Target, the bacterial probable ribonuclease FitB: MYLLDTNIISELKKLDSGKIHPQVQRWAYSINLMQTKVSVVSITEIRTGILSLARKDQAQAASLDNWFTNRLLPAYRTRTLSVDTEVALICAQLHIPAKRPINDAYIAATAIAHNLTLVTRNVRDFQGLPLMLENPFE

Starting antibody Fv, with heavy (HC) and light (LC) chains each numbered sequentially: VH: QVQLVQSGAEVKKPGSSVKVSCKASGYTISDYFMHWVRQAPGQGLEWMGIIDLEEDYTYYNQRFKGRVTITADESTSTAYMELSSLRSEDTAVYYCARQNDDDGSFDYWGQGTLVTVSS VL: DIVMTQTPLSLSVTPGQPASISCRSSQSLVNLFGSILLHWYLQKPGQSPQLLIYKVSNRASGVPDRFSGSGSGTDFTLKISRVEAEDVGVYYCMQGNYGLVTFGQGTKLEIK

Modelled complex:
């Protein structure tokens, strides 16, 4: 079962236009997408990106916000994982011996806590952690 | 006005290679995926492959087993399809087609290039 | 590979009469967000294919309203409410949902 990193969620948006990396598209259809989950941290990252874009390009931001509100959130209403105490305790350990970017640490801790394969374009950012990684761009 | 203009018909011998060009005008070629599709005489459409110029990515129909190479040159707005180790079964009309970036359809097609492979 | 099967492969129609072409996929074409990248093309004699219908039911620019598309899942239909002489050619369905593009075999439409 899979936890999708933010960059994978952003690529999967492109399923509706077909302007998606062909290997990612094939990967998405080779698995049961109903068995994919997302972290609340990724929800924050996507929403933050949309709000930041609205300061520069309101039309594009409105289009992305429509997808976010009417497609992404409904699709993952029951499959969005929160940061509870178990995730928080695991996340704390991932900062030892060296600190990591906080959002990456929470996403990795969520995958560890739920025994999920973390799907990401940036497997290097998670190397050495006790979790399974998958990069559908490769 | 979007237009795709392909190179002229070619006659080739078995075992040789052919390279068909597709010149795009009326849009920026790197903004859209480009596909190649062929049609043998009296037959249906067969997809050959795709190029994404922006991400520098290509993907091919495995039925060609590495005989097809798709490239593009943004400076000349021209895409190319090269098919090697030609066989008589490769006699076909070859099309380039642009993928629409909102709906995934092939909204513009080249006029087609007839490649005849005969001994 | 996703197989796209069209029926009938040949259709002979009296002018003014309706026509219906079926396209069936070997697997569901519905993506995570509910969209279906299933398109229809017409290739008139001696011409390149031209887009008729995109994403199941949307007419391309300049396509008369006598053409309509419908379907979901694995079963799709192109309908012509009243066939005209200019509709002669070969009709293809196409899917692009699985990282590969696959065409149906084609349906040749002729006038009786």
């Amino acid at each position: 079962m899979y936890l999708l990193d933010t960059n994978i969620i952003s690529e999967l948006k492109k399923l509706d236009s077909g302007k998606i990396h062909p290997q990612v598209q094939r990967w998405a259809y080779s698995i049961n997408l109903m068995q994919t989950k997302v972290s609340v941290v990724s929800i924050t990252e996507i929403r933050t990106g949309i709000l930041s874009l609205a300061r520069k390009d309101q039309a594009q931001a409105a289009s992305l916000d429509n997808w976010f509100t009417n497609r992404l959130l409904p699709a993952y209403r029951t499959r969005t994982l929160s940061v509870d105490t178990e995730v928080a305790l695991i996340c704390a350990q991932l900062h030892i011996p060296a600190k990591r970017p906080i959002n990456d640490a929470y996403i990795a801790a969520t995958a560890i806590a739920h025994n999920l394969t973390l799907v990401t374009r940036n497997v290097r950012d998670f190397q050495g952690l006790p979790l399974m990684l998958e990069n559908p761009f490769e | 006005q979007v237009q795709l203009v392909q190179s002229g018909a070619e006659v080739k011998k078995p075992g040789s290679s052919v390279k068909v060009s597709c010149k795009a005008s009326g849009y920026t070629i790197s903004d859209y995926f480009m596909h190649w599709v062929r049609q043998a005489p009296g037959q249906g459409l067969e997809w050959m492959g795709i190029i994404d110029l922006e991400e520098d990515y290509t993907y091919y129909n495995q039925r060609f087993k590495g005989r097809v190479t798709i490239t593009a040159d943004e400076s000349t707005s021209t895409a190319y399809m090269e098919l090697s180790s030609l066989r008589s079964e490769d006699t076909a009309v070859y099309y380039c087609a642009r993928q629409n970036d909102d709906d995934g359809s092939f909204d513009y097609w080249g006029q087609g290039t007839l490649v005849t492979v005969s001994s | 590979d996703i197989v796209m099967t069209q029926t009938p492969l040949s259709l002979s129609v009296t002018p003014g009469q309706p026509a219906s072409i079926s396209c069936r996929s070997s697997q569901s074409l519905v993506n995570l967000f509910g969209s279906i990248l299933l398109h229809w093309y017409l290739q008139k004699p001696g011409q390149s294919p031209q887009l008729l219908i995109y994403k199941v039911s949307n007419r391309a620019s300049g396509v008369p309203d006598r053409f309509s598309g419908s379907g979901s899942g694995t079963d799709f239909t192109l309908k012509i409410s009243r066939v005209e002489a200019e509709d002669v050619g070969v009709y293809y369905c196409m899917q692009g949902n699985y990282g590969l593009v696959t065409f149906g075999q084609g349906t040749k439409l002729e006038i009786k």

All structures and binding outcomes here come from prediction, not measurement.

## Step 1: HC 33 and LC 35

HC Phe33→Ser with LC Ser35→Pro scores far below the starting design, which remains the current lead. The phenylalanine rests against target Lys19 and Ile20, and the original LC serine hydrogen-bonds to target Asp16. The swaps remove both ring and hydroxyl, but the variant cannot be placed reliably on the target, and neither swap can be blamed alone.

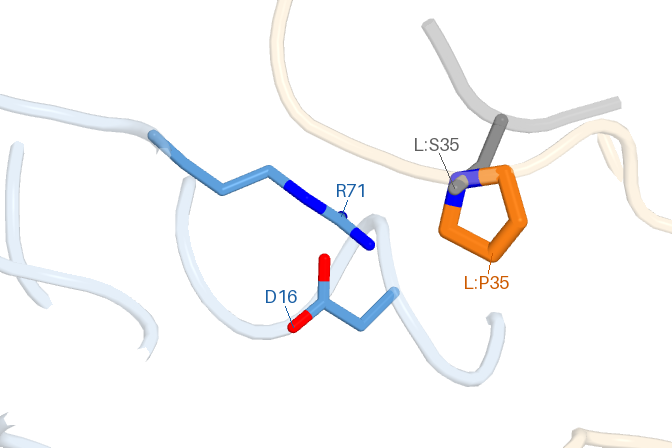
LC Ser35→Pro near target Asp16 and Arg71, with the old side chain gray, the new one orange and target residues blue. Only one of the repeated predictions is pictured each time, with dashes for its possible hydrogen bonds; the text counts only contacts that most of the models share.

## Step 2: LC 97

LC Asn97→Ser leaves predicted affinity essentially unchanged and is not kept. Both residues hydrogen-bond to target Gln25 through their backbone and lie against target Tyr29. Serine adds a hydrogen bond to that tyrosine, with no evident benefit.

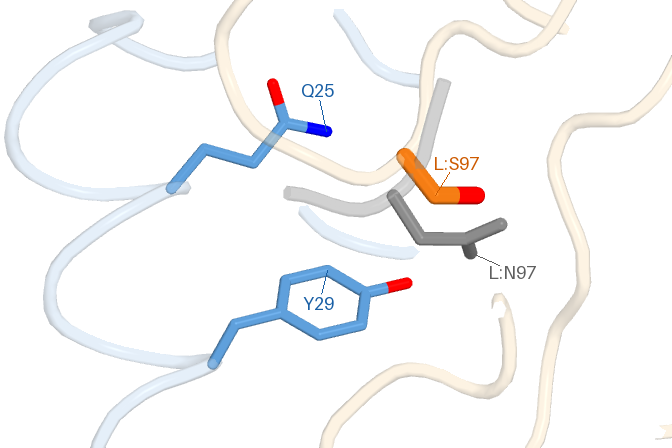
LC Asn97→Ser with target Gln25 and Tyr29.

## Step 3: LC 37

LC Leu37→Met scores about level with the current lead and is set aside. Leucine grazes target residues Leu15 to Gly18 and Gln25, whereas methionine settles against target Ser17. A flexible hydrophobic side chain of similar size appears to be tolerated.

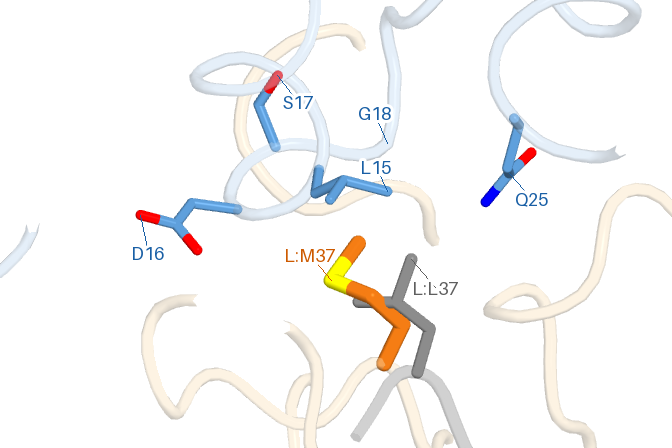
LC Leu37→Met beside target Leu15 to Gly18 and Gln25.

## Step 4: HC 57

HC Tyr57→Leu is predicted to impair binding and is dropped. Tyrosine spans target His21, Pro22 and Gln23, while leucine reaches only the histidine. A flat aromatic ring probably covers the start of this helix better than a branched side chain.

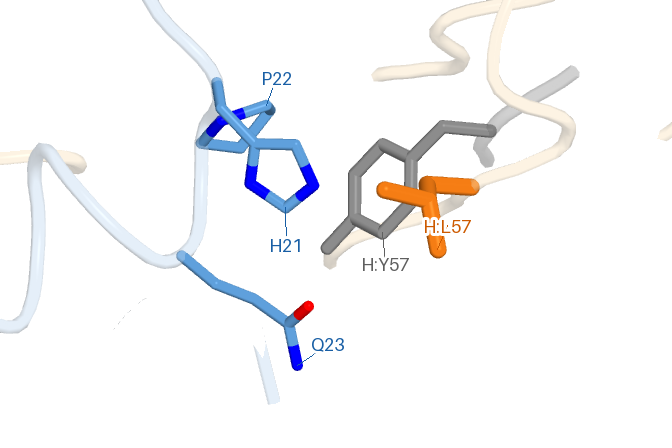
HC Tyr57→Leu with target His21, Pro22 and Gln23.

## Step 5: HC 57 and HC 99

With HC Tyr57→Phe and HC Gln99→Tyr, predicted affinity decreases sharply, so the current lead stands. In that lead, HC Tyr57 covers target His21 to Gln23, and the glutamine hydrogen-bonds to the backbone of target Gly18. The variant gives no trustworthy binding geometry. A bulky ring at HC 99 may crowd the target loop, although the paired swaps leave this unresolved.

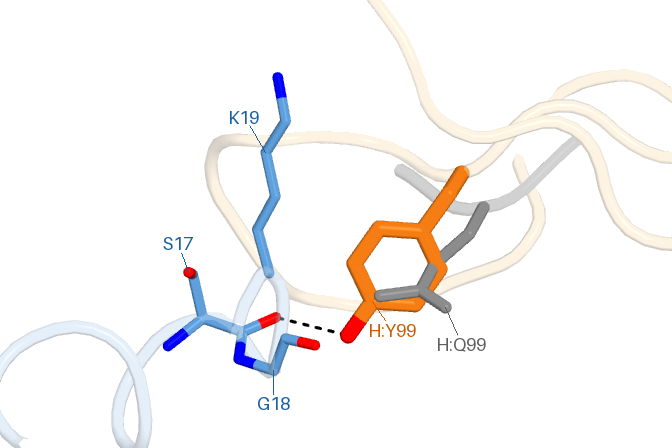
HC Gln99→Tyr near target Ser17, Gly18 and Lys19.

## Step 6: HC 57 and LC 99

HC Tyr57→Leu plus LC Gly99→Ala is inferior by the score and is discarded. Leucine again touches only target His21. Alanine meets target Arg26 but lacks the glycine's backbone hydrogen bond to target Gln25, and the salt bridge from HC Glu55 to target Arg121 disappears. Since the leucine alone is unfavorable, alanine's contribution is unclear.

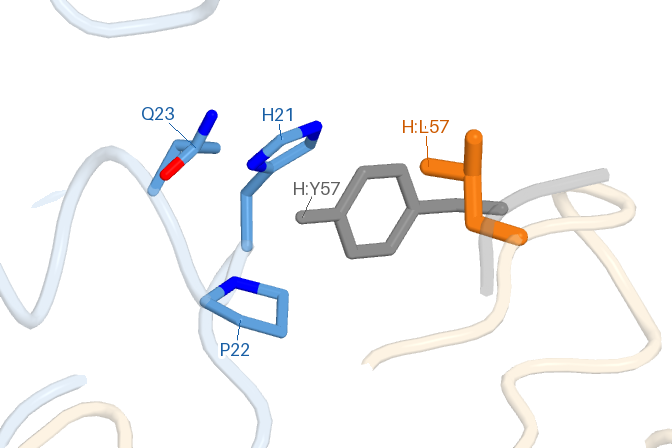
HC Tyr57→Leu beside target His21, Pro22 and Gln23.

## Step 7: HC 52 and LC 97

HC Asp52→Asn with LC Asn97→Ser scores above the current lead, and both swaps are carried forward. Serine again adds a hydrogen bond to target Tyr29, while neither residue at HC 52 contacts the target consistently. Nearby, HC Glu55 gains a salt bridge to target Lys14 but also approaches the like-charged target Glu11. HC Tyr59 shifts its packing from target Arg26 to Pro22, and LC contacts with target Trp67 and Tyr76 are lost.

Because serine alone makes little difference, the gain probably involves HC Asn52, by itself or in combination. Removing one charge from this acidic loop may let its neighbors settle differently.

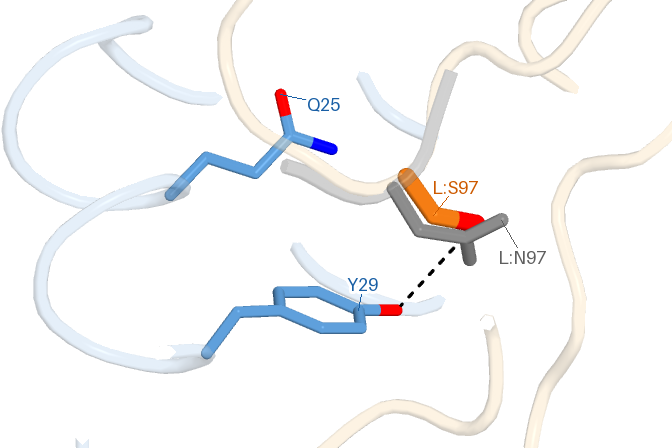
LC Asn97→Ser near target Gln25 and Tyr29.

## Step 8: LC 37 and LC 97

LC Leu37→Tyr with the reversion LC Ser97→Asn is expected to hurt binding severely and is rejected. In the current lead, the leucine skims target Leu15 to Gly18 and Gln25, and the serine hydrogen-bonds to target Tyr29. The new complex is too uncertain to interpret. Given the earlier neutral exchange at LC 97, a tyrosine too large for LC 37 is the likelier cause.

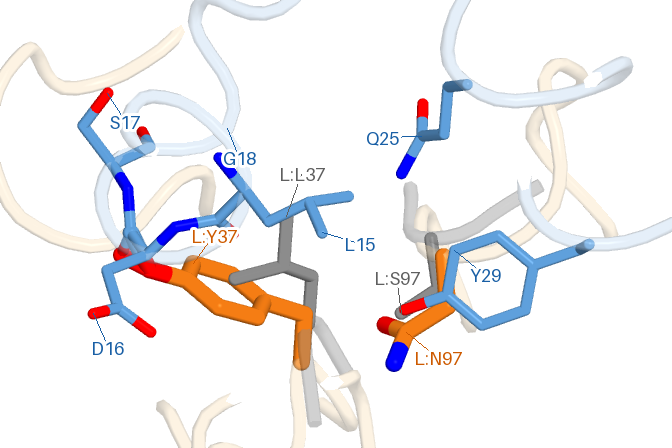
LC Leu37→Tyr and LC Ser97→Asn with target Leu15 to Gly18, Gln25 and Tyr29.

## Step 9: HC 33

HC Phe33→Ile is predicted to improve binding and joins the current lead. Phenylalanine presses on target Lys19, whereas isoleucine only brushes that lysine and target Gly18. Meanwhile, HC Glu54 gains a salt bridge to the lysine, and LC Leu32 reaches target Leu12. The smaller hydrophobic side chain may leave room for the charges to pair.

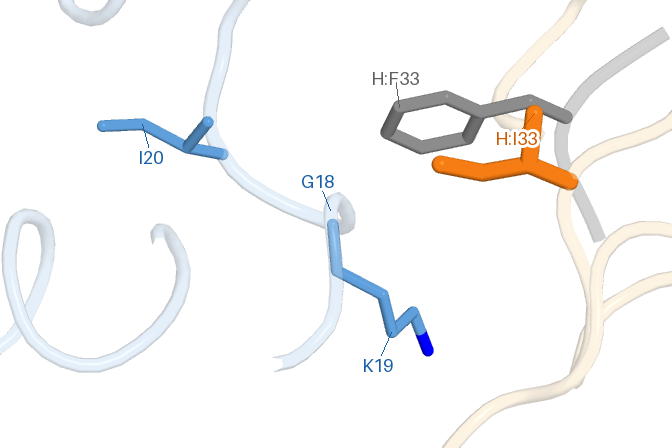
HC Phe33→Ile beside target Gly18, Lys19 and Ile20.

## Step 10: HC 57

HC Tyr57→Leu, tried in this new background, scores below the current lead, so tyrosine stays. Both residues contact target His21 and Pro22, so the local contacts do not explain the difference. Farther away, LC Leu32 loses its packing against target Leu12 and Leu15, and LC Phe33 against the latter.

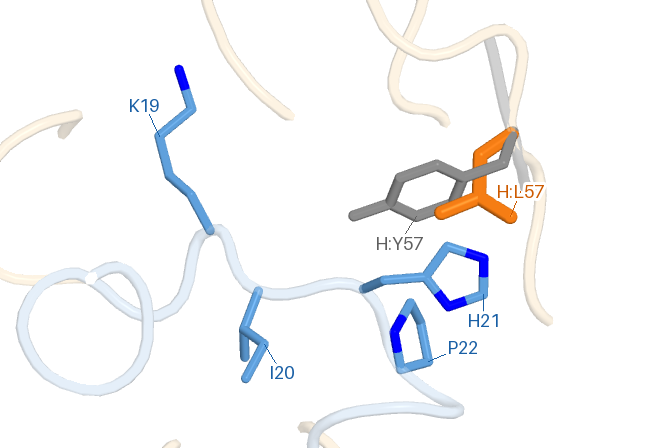
HC Tyr57→Leu with target Lys19 to Pro22.

## Step 11: LC 33 and LC 100

After LC Phe33→Tyr and LC Leu100→Pro, predicted affinity decreases, and neither is retained. Tyrosine preserves the contacts with target Leu12, Leu15 and Arg71 and adds target Lys13, Asp16 and Trp67, hydrogen-bonding to the last. Proline largely gives up leucine's contact with target Arg26, which now pairs with LC Asp1.

LC Leu32 also leaves the two target leucines, and LC Lys55 loses its hydrogen bond to the backbone of target Asp16. These losses may outweigh the additions.

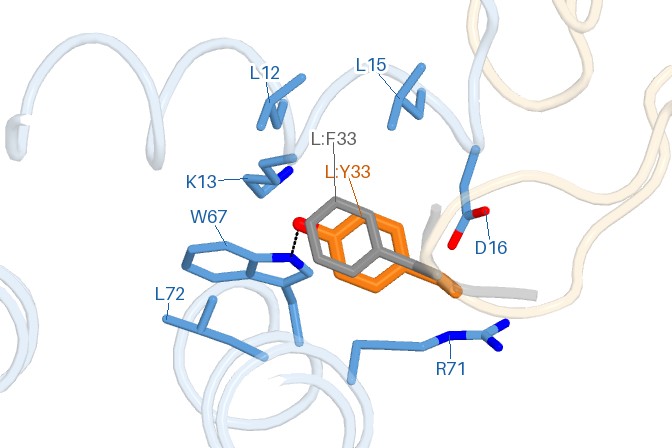
LC Phe33→Tyr among target Leu12, Lys13, Leu15, Asp16, Trp67 and Arg71.

## Step 12: LC 33 and LC 98

The pair LC Phe33→Leu and LC Tyr98→Phe is inferior by the score, leaving the current lead in place. Leucine keeps target Leu15 and Arg71 but exchanges target Leu12 for Lys13 and Asp16. Either ring at LC 98 lies against target Tyr29. LC Leu32 also loses target Leu12, and LC Asn31 its hydrogen bond to target Asp16. Poorer hydrophobic coverage is a plausible cause, though neither swap is isolated.

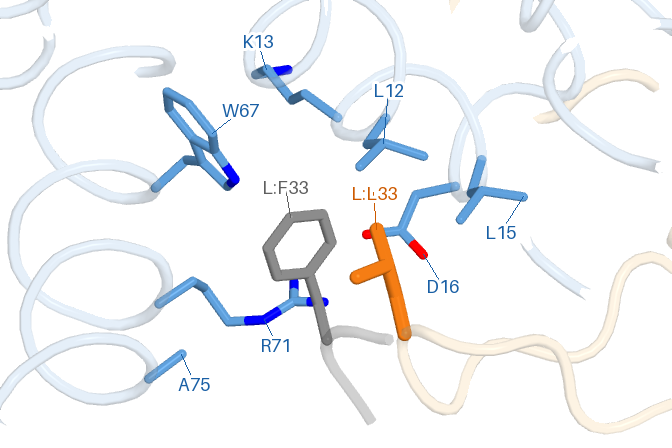
LC Phe33→Leu among target Leu12, Lys13, Leu15, Asp16 and Arg71.

## Step 13: LC 98

LC Tyr98→Asn is superior by the score and is adopted. Asparagine maintains the contact with target Tyr29, which LC Ile2 now also touches, and LC Leu32 gains target Ile31 and Asn32. The shorter side chain may let the LC fit more closely against this surface.

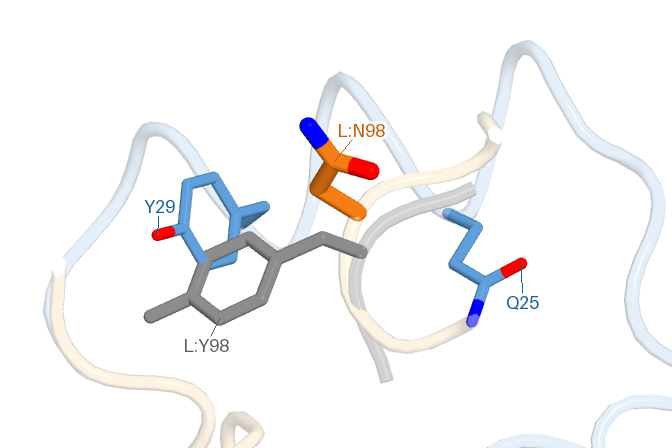
LC Tyr98→Asn with target Gln25 and Tyr29.

## Step 14: LC 35

LC Ser35→Pro alone is expected to hurt binding and is not kept. Proline still touches target Asp16 but has no hydroxyl to replace serine's hydrogen bond. Hydrogen bonds from LC Asn31 to target Leu15 and from HC Asp31 to target Lys19 also vanish, suggesting that the rigid ring disturbs the wider fit.

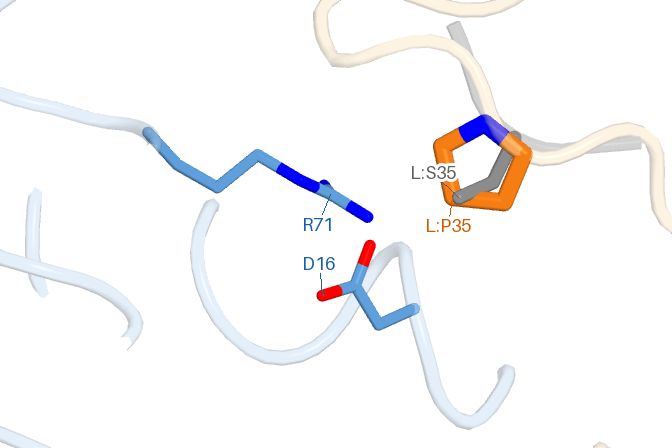
LC Ser35→Pro beside target Asp16 and Arg71.

## Final design and target preferences

The best design, from step 13, scores far above the start and has a confidently predicted interface. It carries HC Phe33→Ile, HC Asp52→Asn, LC Asn97→Ser and LC Tyr98→Asn.

Final sequence: VH: QVQLVQSGAEVKKPGSSVKVSCKASGYTISDYIMHWVRQAPGQGLEWMGIINLEEDYTYYNQRFKGRVTITADESTSTAYMELSSLRSEDTAVYYCARQNDDDGSFDYWGQGTLVTVSS VL: DIVMTQTPLSLSVTPGQPASISCRSSQSLVNLFGSILLHWYLQKPGQSPQLLIYKVSNRASGVPDRFSGSGSGTDFTLKISRVEAEDVGVYYCMQGSNGLVTFGQGTKLEIK

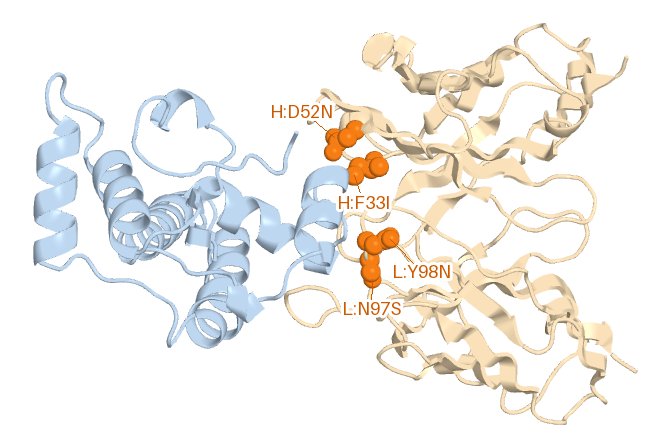
The final complex, with the target pale blue, the binder pale orange and side chains that differ from the start as orange spheres.

The predictions favor hydrophobic coverage of target Leu12 and Leu15 by LC Leu32 and Phe33, and tyrosine at HC 57 against target His21 and Pro22. Between these patches they favor hydrogen bonds: LC Asn31, Ser35 and Lys55 engage target Leu15 and Asp16, while HC Gly104 and Gln99 bind the backbone of target Ser17 and Gly18. Target Lys19 is best served by acidic partners, HC Glu54 and Asp101, with isoleucine at HC 33. The backbones of LC Gly96, Ser97 and Gly99 hold target Gln25, and a compact asparagine at LC 98 suits target Tyr29.

The predictions disfavor leucine at HC 57 and proline at LC 35. On the weaker evidence of paired swaps, they also argue against tyrosine at LC 37 or HC 99, and against replacing LC Phe33.